Target, a glycosyltransferase family 2 protein from Enterobacter hormaechei: MANRTISVSVVIPVYNCETTIKKTIDSVLAQDNLDFEVIIVDDGSTDRSAEIITKYEDARIRYFYQENSGISSALNYGISQSNAEFIARIDGDDVALPNRLKVQYEILKRNIRVCLVGTAVDYINSQGVIIGRTFPYIFPFSASNILLQQNLYAHPSVMFRKDIFLKAGGYPNELSGICEDYYLWTRMIKFGKMINLSESLTQYRISEGQITDWVPSKEYYRLIRKIISCDVIDSRLVSKLKRN

Starting design, a 70-residue minibinder: MSEARKKLLKLYESFKKEKEKAKKDMKKSKSPERLFANAEYYKTILLNIKEAIKLIKNGSEEEIEEYFGY

Backbone model:
């Protein structure tokens, strides 16, 4: 990578994604009209994920392994290894649609006050069939107030400035798998505008089990809001949240 | 009224149409995943409608113009 300007670092955390990871990687490698690297952090997979990933011979792919430590740890490590000014992230079971990286890159490049660009996403089932989509929140003026109550940015759809990510303190390991993205958004928005495009540029995979196995209560969301409202993460609140 | 404000009113009307479509889509949902997706769509439309109303009633021309041109 020396002597080459890389516009975007795509960071992909992976844990047991053997059935989906090939489609995810292929969709990222198909992105066009910019230079990018692909940083894959394997968070201790026990299936064939590593075998599938390491068969790729594309020089843009950089594979890292860690013992299972959670998505925040994998993302923070992947970003620490990144060489580009802008970070795009996508999960190992999602799909990047054509032109995603170029569209988001151009907006960030032209608009120094924008620190994050999210998009609409298509929801896909385990077979890759589109079953719905999001309607993203599009008014950046009041986003900081709305973030006090709810998340506004789909984590697999975002591209953001690495320097603002670092200023915001990165992903909190204490909240890994719960609300690490939402927490980070509430910190990053203090340093720049965060916007959503209405264009769908990512397919977000969800499963029937994900939806039907657990439905969060009002108290669960109240605990999350308490956690994100404080400068210091309260481990007692996190423990209470995990028991729900 | 200004061009930006005309665009905002037009956008607000489009949100109202999307709200009604989202209500129908929720009633037609045949699986938990489709219901989840349609409910999220509806909830976010309502959020956009509420903000549009606030901007229409109380927004300065500068605020409205900034929305339409990053």
């Amino acid at each position: 990578m020396a002597n080459r300007t890389i516009s975007v670092s795509v960071v992909i955390p992976v844990y047991n994604c053997e059935t989906t990871i090939k489609k995810t990687i292929d969709s990222v490698l198909a992105q066009d009209n910019l230079d990018f690297e692909v940083i894959i952090v394997d968070d201790g997979s026990t299936d064939r994920s590593a075998e599938i990933i390491t068969k790729y011979e594309d020089a843009r792919i950089r594979y890292f392994y860690q013992e299972n430590s959670g998505i925040s740890s994998a993302l923070n490590y992947g970003i620490s290894q990144s060489n580009a000014e802008f970070i795009a992230r996508i999960d190992g079971d999602d799909v990047a649609l054509p032109n995603r990286l170029k569209v988001q890159y151009e907006i960030l490049k032209r608009n120094i006050r924008v620190c994050l660009v999210g998009t609409a996403v298509d929801y896909i089932n385990s077979q890759g069939v589109i079953i719905g989509r999001t309607f993203p929140y599009i008014f950046p003026f009041s986003a900081s107030n709305i973030l006090l109550q709810q998340n506004l940015y789909a984590h697999p759809s975002v591209m953001f400035r690495k320097d603002i990510f670092l200023k915001a303190g990165g992903y909190p390991n204490e909240l890994s798998g719960i609300c690490e993205d939402y927490y980070l958004w509430t910190r990053m928005i203090k340093f720049g505008k965060m916007i959503n495009l209405s264009e769908s540029l990512t397919q977000y995979r969800i499963s029937e089990g994900q939806i039907t196995d657990w439905v969060p209560s009002k108290e669960y969301y109240r605990l999350i809001r308490k956690i994100i409202s404080c400068d210091v993460i309260d481990s007692r609140l996190v423990s209470k949240l995990k028991r729900n | 009224m200004s061009e930006a404000r005309k665009k905002l009113l037009k956008l607000y009307e489009s949100f109202k149409k999307e709200k009604e479509k989202a209500k129908k889509d929720m009633k037609k949902s045949k699986s938990p995943e489709r219901l989840f997706a349609n409910a999220e769509y509806y909830k976010t439309i309502l959020l956009n409608i509420k903000e549009a109303i606030k901007l229409i009633k109380n927004g300065s021309e500068e605020e409205i113009e900034e929305y339409f041109g990053y």

The site centers on a largely hydrophobic target loop running from T134 to S142, with a neighboring patch that includes Y123, I131, I206, E208 and I211. The binder's second helix lies across both, while its first and third helices flank the loop. All structures here are predicted, and each effect comes from comparing computed interface scores, not from measurement.

Every design makes one swap in the parent sequence, meaning the best binder so far. Swap positions always refer to the binder.

What happens with A to E at position 52, in the second helix?

Result: The design is a poorer predicted binder. Both side chains touch the target's F139, but glutamate puts a larger, charged group against that nonpolar ring, which probably suits it less than alanine's methyl. The parent sequence stays.

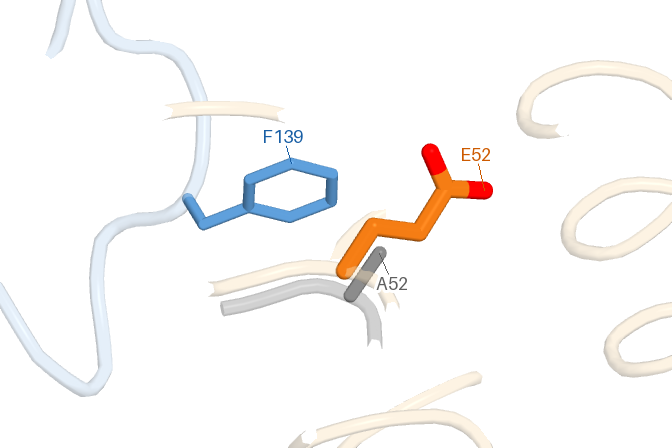
A to E at position 52 beside target F139, with the old side chain gray, the new one orange and target residues blue. In every panel, a dashed line is a polar contact in that particular model; the discussion ignores those that don't recur across predictions.

How does N to I at position 48, in the same helix, fare?

Result: Predicted binding is reduced. Asparagine hydrogen-bonds to the target backbone at P136 and I138 while resting against F135 and Y137. Isoleucine keeps the aromatic contacts but cannot form those bonds, the likely reason for the loss. N48 is kept.

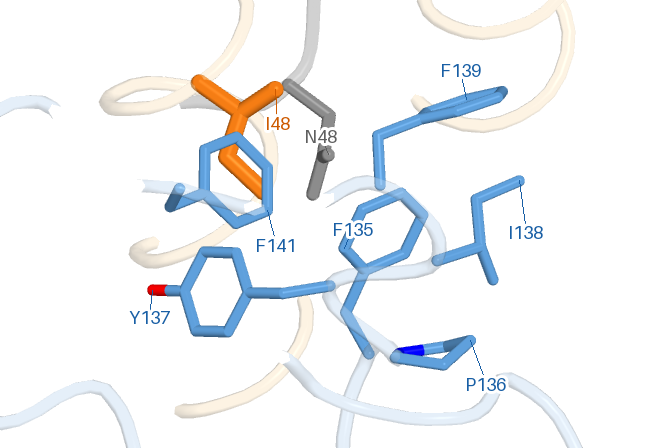
N to I at position 48, with the target loop from F135 to F139.

What follows from I to Y at position 45, a turn earlier?

Result: This design underperforms in silico. Tyrosine meets the target's F135 just as isoleucine does, but its bulky ring may fit less well. Further along, the binder's P32 loses touch with target T212. The swap is dropped.

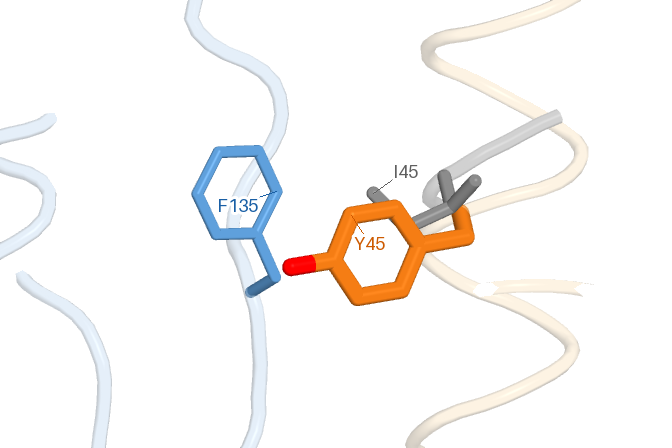
I to Y at position 45, next to target F135.

What does E to R at position 66, in the third helix, do?

Result: Predicted binding is essentially unchanged. Arginine still lies against the target's F141 but gives up glutamate's salt bridge to target K193, suggesting that this charge pair contributes little. The parent sequence keeps E66.

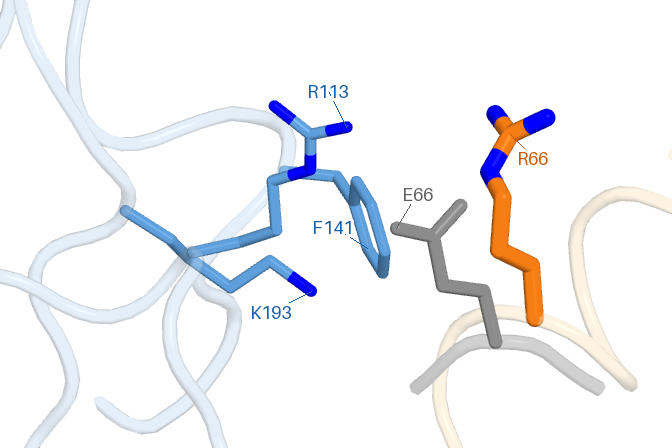
E to R at position 66, near target R113, F141 and K193.

How about L to Q at position 11, in the first helix?

Result: The design is level with the parent sequence by the score. Leucine only grazes the target's I138 and F139, and glutamine only I138, so there seems to be little at stake. L11 remains.

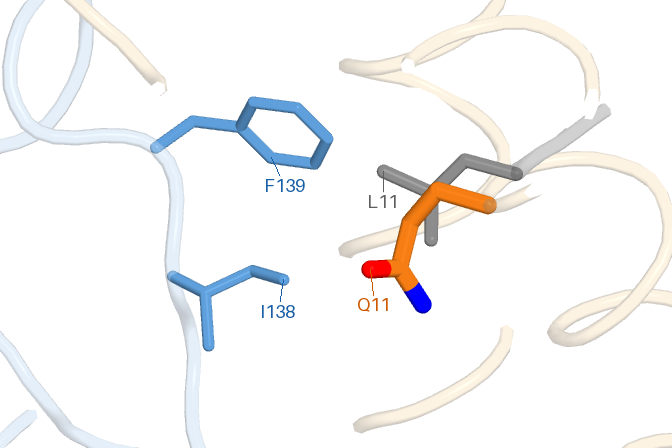
L to Q at position 11, with target I138 and F139.

What comes of E to L at position 33, early in the second helix?

Result: Predicted binding is improved. Glutamate touches the target's I131 and E208, placing two negative charges close together. Leucine keeps both neighbors and also reaches target I206, S207 and I211. Relief of repulsion and added hydrophobic contact probably both help. This design becomes the parent sequence.

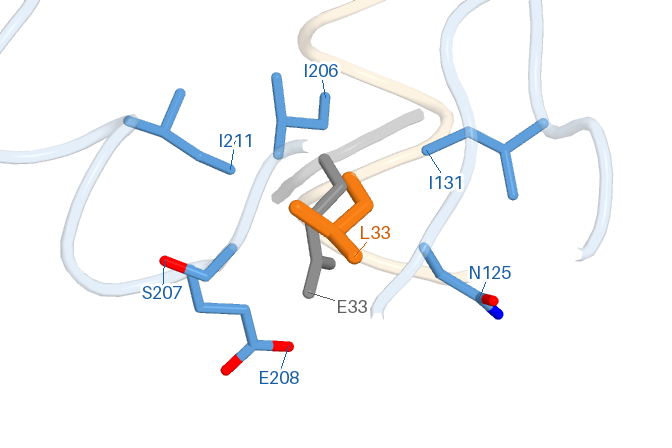
E to L at position 33, among target I131, I206, S207, E208 and I211.

What is the effect of A to I at position 37, a turn later?

Result: The design outperforms the parent sequence in silico. Alanine reaches only the target's Y123, whereas isoleucine also covers I131 and G132, apparently filling spare room against these strands. The binder's R34 gains a hydrogen bond to the target backbone at I131, although its F36 leaves Y123. I37 is carried forward.

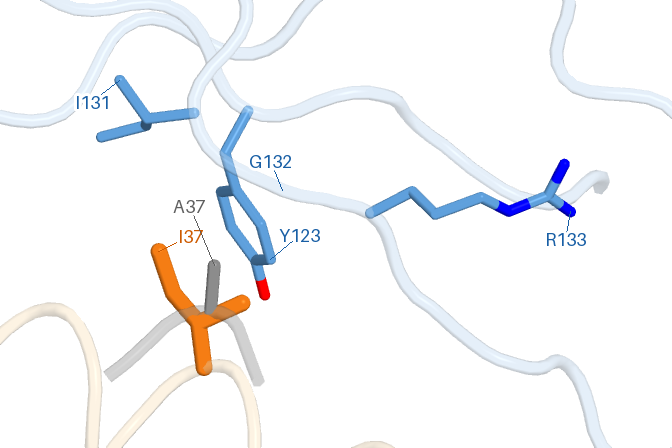
A to I at position 37, with target Y123, I131, G132 and R133.

How does T to G at position 44, midway along the second helix, compare?

Result: The swap is predicted to stabilize the complex. Threonine rests against the target's F135, P136 and Y137, while glycine merely brushes F135. Lost contact does not explain a gain, and glycine usually weakens helices, but removing a branched side chain may let the helix settle against the loop. G44 joins the parent sequence.

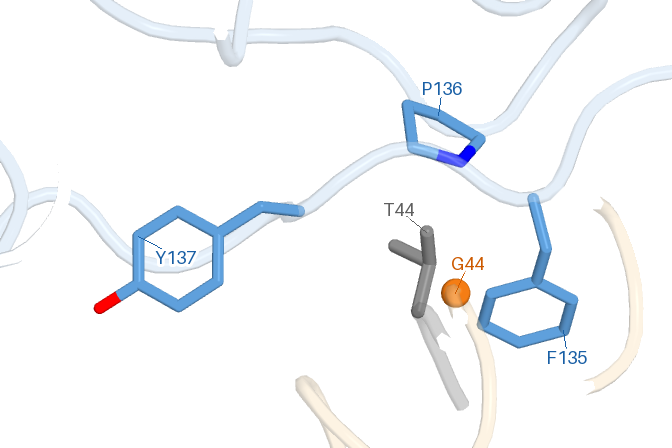
T to G at position 44, facing target F135, P136 and Y137.

What happens with Y to A at position 67, in the third helix?

Result: Predicted binding holds about steady. Tyrosine hydrogen-bonds to the target backbone at I138 and lies over F139, P140 and F141, which alanine hardly reaches. New contacts from the binder's L8 and Y70 may compensate. The parent sequence retains Y67.

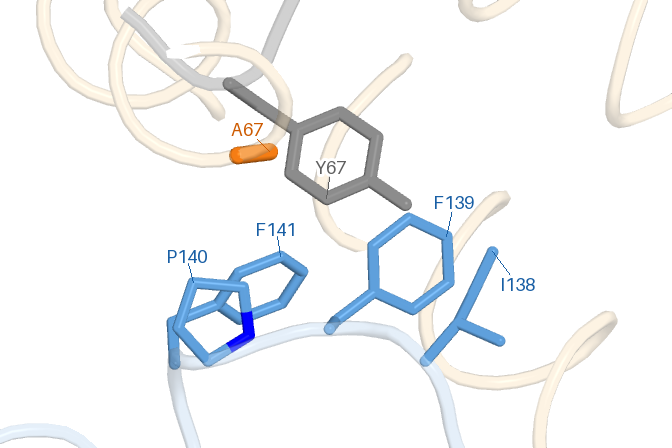
Y to A at position 67, with target I138, F139, P140 and F141.

Where does F to R at position 36, in the second helix, lead?

Result: The design performs much like the parent sequence in silico. Phenylalanine touches the target's I206 and I211, arginine only I211. The binder's I37 picks up I206 and its L33 picks up I211, perhaps covering the gap. F36 stays.

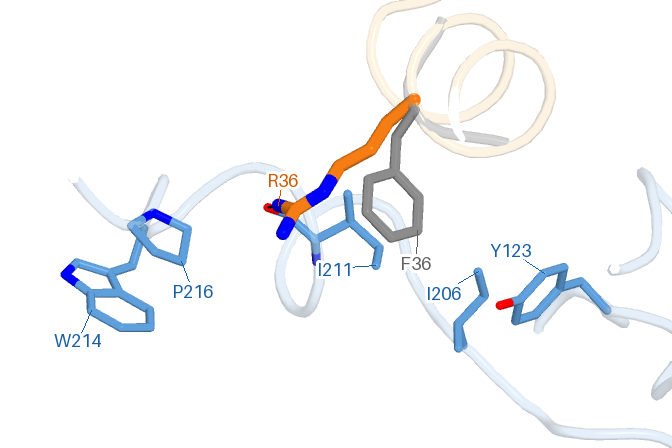
F to R at position 36, near target Y123, I206 and I211.

What about Y to P at position 70, the binder's last residue?

Result: There is no clear change in predicted binding. Neither residue makes lasting contact with the target, and proline has little structure to disrupt at the chain's end. The swap is not adopted.

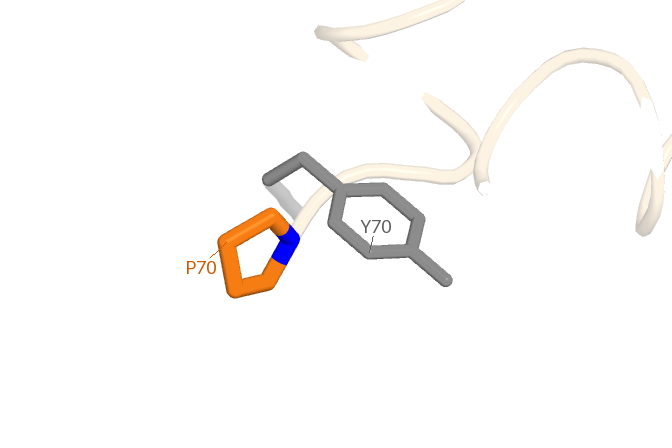
Y to P at position 70, with the old binder overlaid on the new pose and no target residue near enough to draw.

What does K to D at position 30, in the loop before the second helix, do?

Result: The two sequences are comparable by the score. Neither lysine nor aspartate consistently touches the target, which probably explains why reversing the charge matters so little. K30 remains.

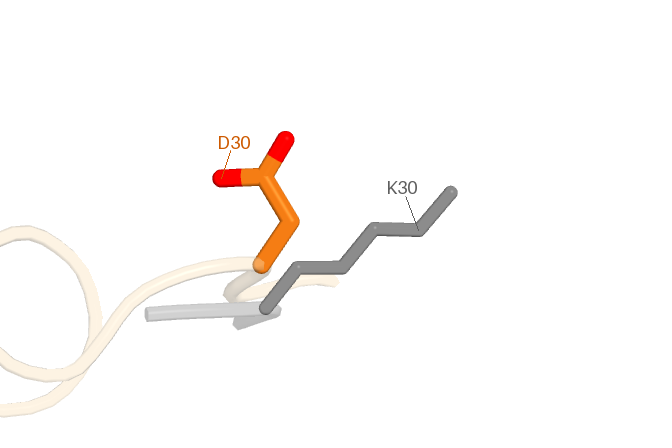
K to D at position 30, with no target residue close enough to show.

How does I to K at position 45 fare?

Result: The swap is predicted to destabilize the complex. Lysine still touches the target's F135, but a flexible, charged side chain is probably a poorer partner for this ring than isoleucine. The binder's K54 also loses its hydrogen bond to target S142. The parent sequence stands.

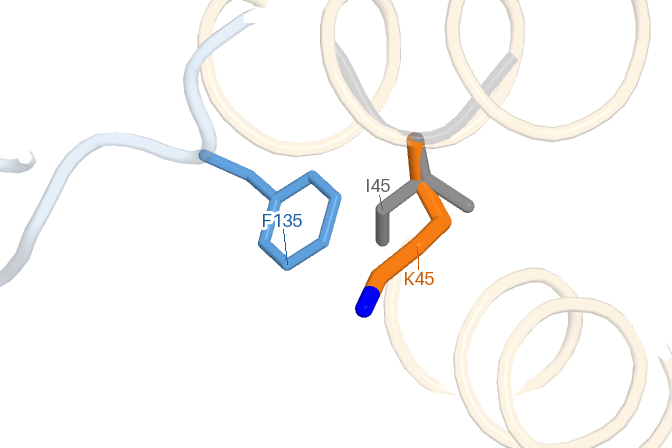
I to K at position 45, beside target F135.

And I to L at position 45?

Result: Predicted binding is about the same. Leucine preserves the contact with target F135. The K54 bond disappears here too, so its loss alone is unlikely to explain the lysine result. Taken with tyrosine and lysine, this suggests a preference for a medium-sized aliphatic side chain. I45 is kept.

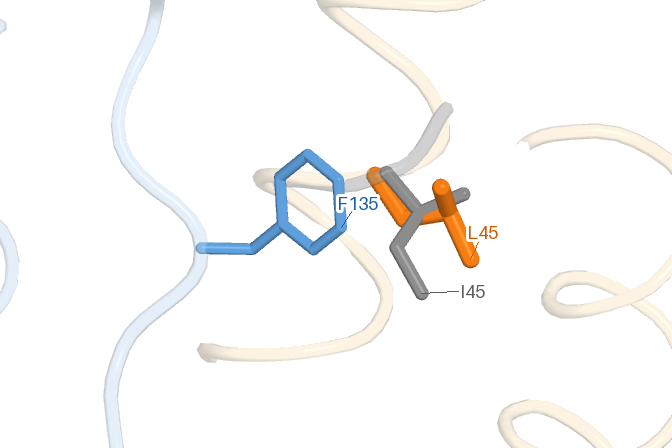
I to L at position 45, beside target F135.

What follows from P to A at position 32, at the start of the second helix?

Result: The design roughly matches the parent sequence in silico. Proline leans on the target's T212, whereas alanine forms a hydrogen bond through its backbone to target E208. One interaction may simply offset the other. P32 stays.

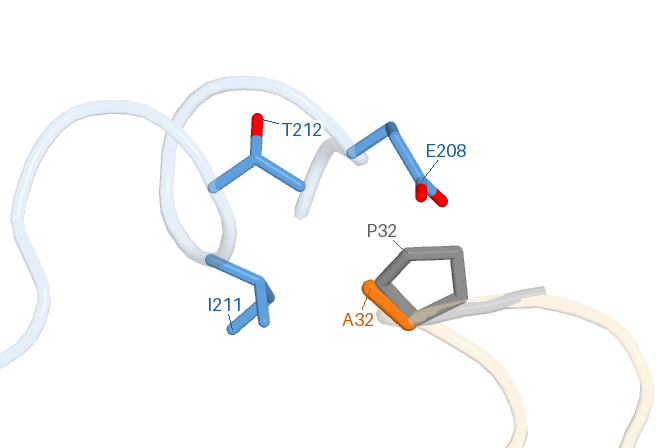
P to A at position 32, with target E208, I211 and T212.

What is the effect of Y to W at position 41, in the second helix?

Result: This design is inferior by the score. Both rings lie along the target's R133, T134 and F135, so the local contacts do not explain the decline. The larger indole may nudge the binder, whose Y67 loses its hydrogen bond to target I138, though other designs lose that bond without penalty. Y41 is retained.

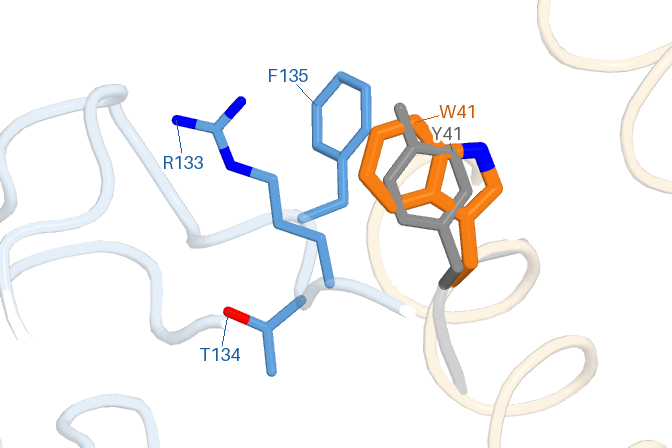
Y to W at position 41, along target R133, T134 and F135.

How does E to D at position 18, in the first helix, compare?

Result: Predicted binding hardly moves. The shorter aspartate keeps both the charge and the contact with target F135, so exact length seems unimportant. The parent sequence keeps E18.

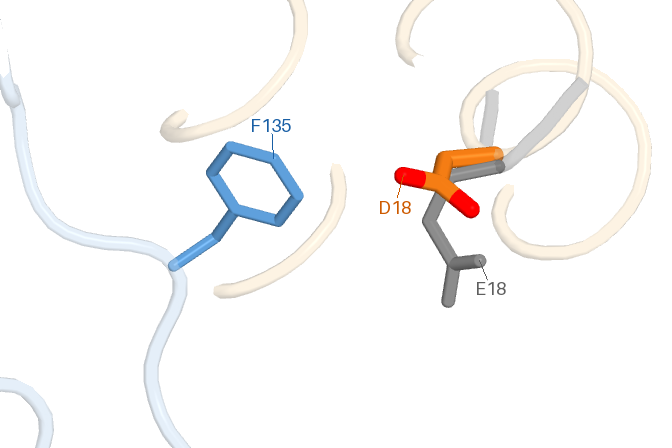
E to D at position 18, next to target F135.

What comes of L to M at position 55, late in the second helix?

Result: The swap is about neutral for predicted binding. Leucine touches the target's F139 and F141, methionine only F141. A similar hydrophobic side chain appears sufficient here, and L55 remains.

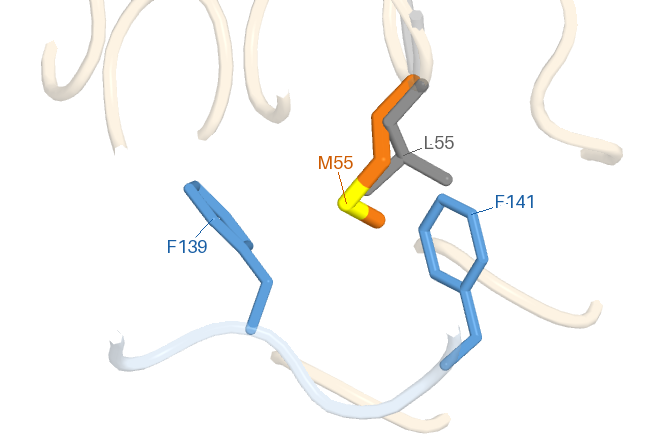
L to M at position 55, with target F139 and F141.

The best design overall combines E to L at position 33, A to I at position 37 and T to G at position 44, and is a far better predicted binder than the start, with a confidently modelled interface.

Final sequence: MSEARKKLLKLYESFKKEKEKAKKDMKKSKSPLRLFINAEYYKGILLNIKEAIKLIKNGSEEEIEEYFGY

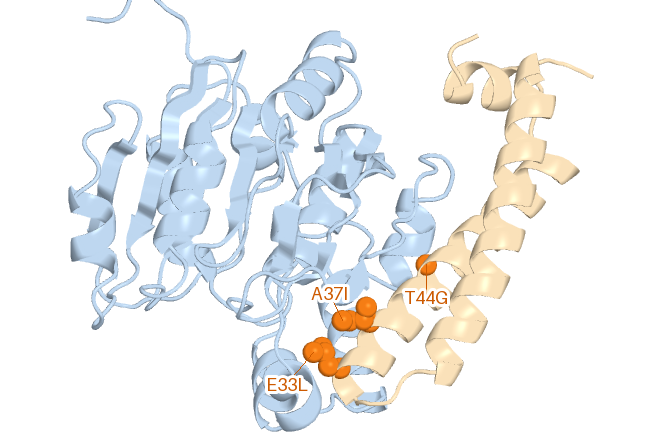
The whole final complex, with the target pale blue, the binder pale orange and side chains that differ from the start as orange spheres.

The predictions favor a binder whose second helix carries the interface. At one end, binder positions 33 and 37 benefit from aliphatic side chains, with leucine against the target's I206 and E208 and isoleucine against Y123 and I131. Along the target loop, they favor tyrosine over tryptophan at 41, glycine over threonine at 44, isoleucine or leucine at 45, asparagine at 48 to hydrogen-bond with the target backbone, and alanine over glutamate at 52.

Binder positions 11, 18, 30, 32, 36, 55, 66, 67 and 70 each tolerate the one swap tried. The features the predictions disfavor are a negative charge at 33 beside target E208, charged side chains at 45 and 52 against target F135 and F139, extra bulk at 41 or 45, and a nonpolar replacement for the hydrogen-bonding N48.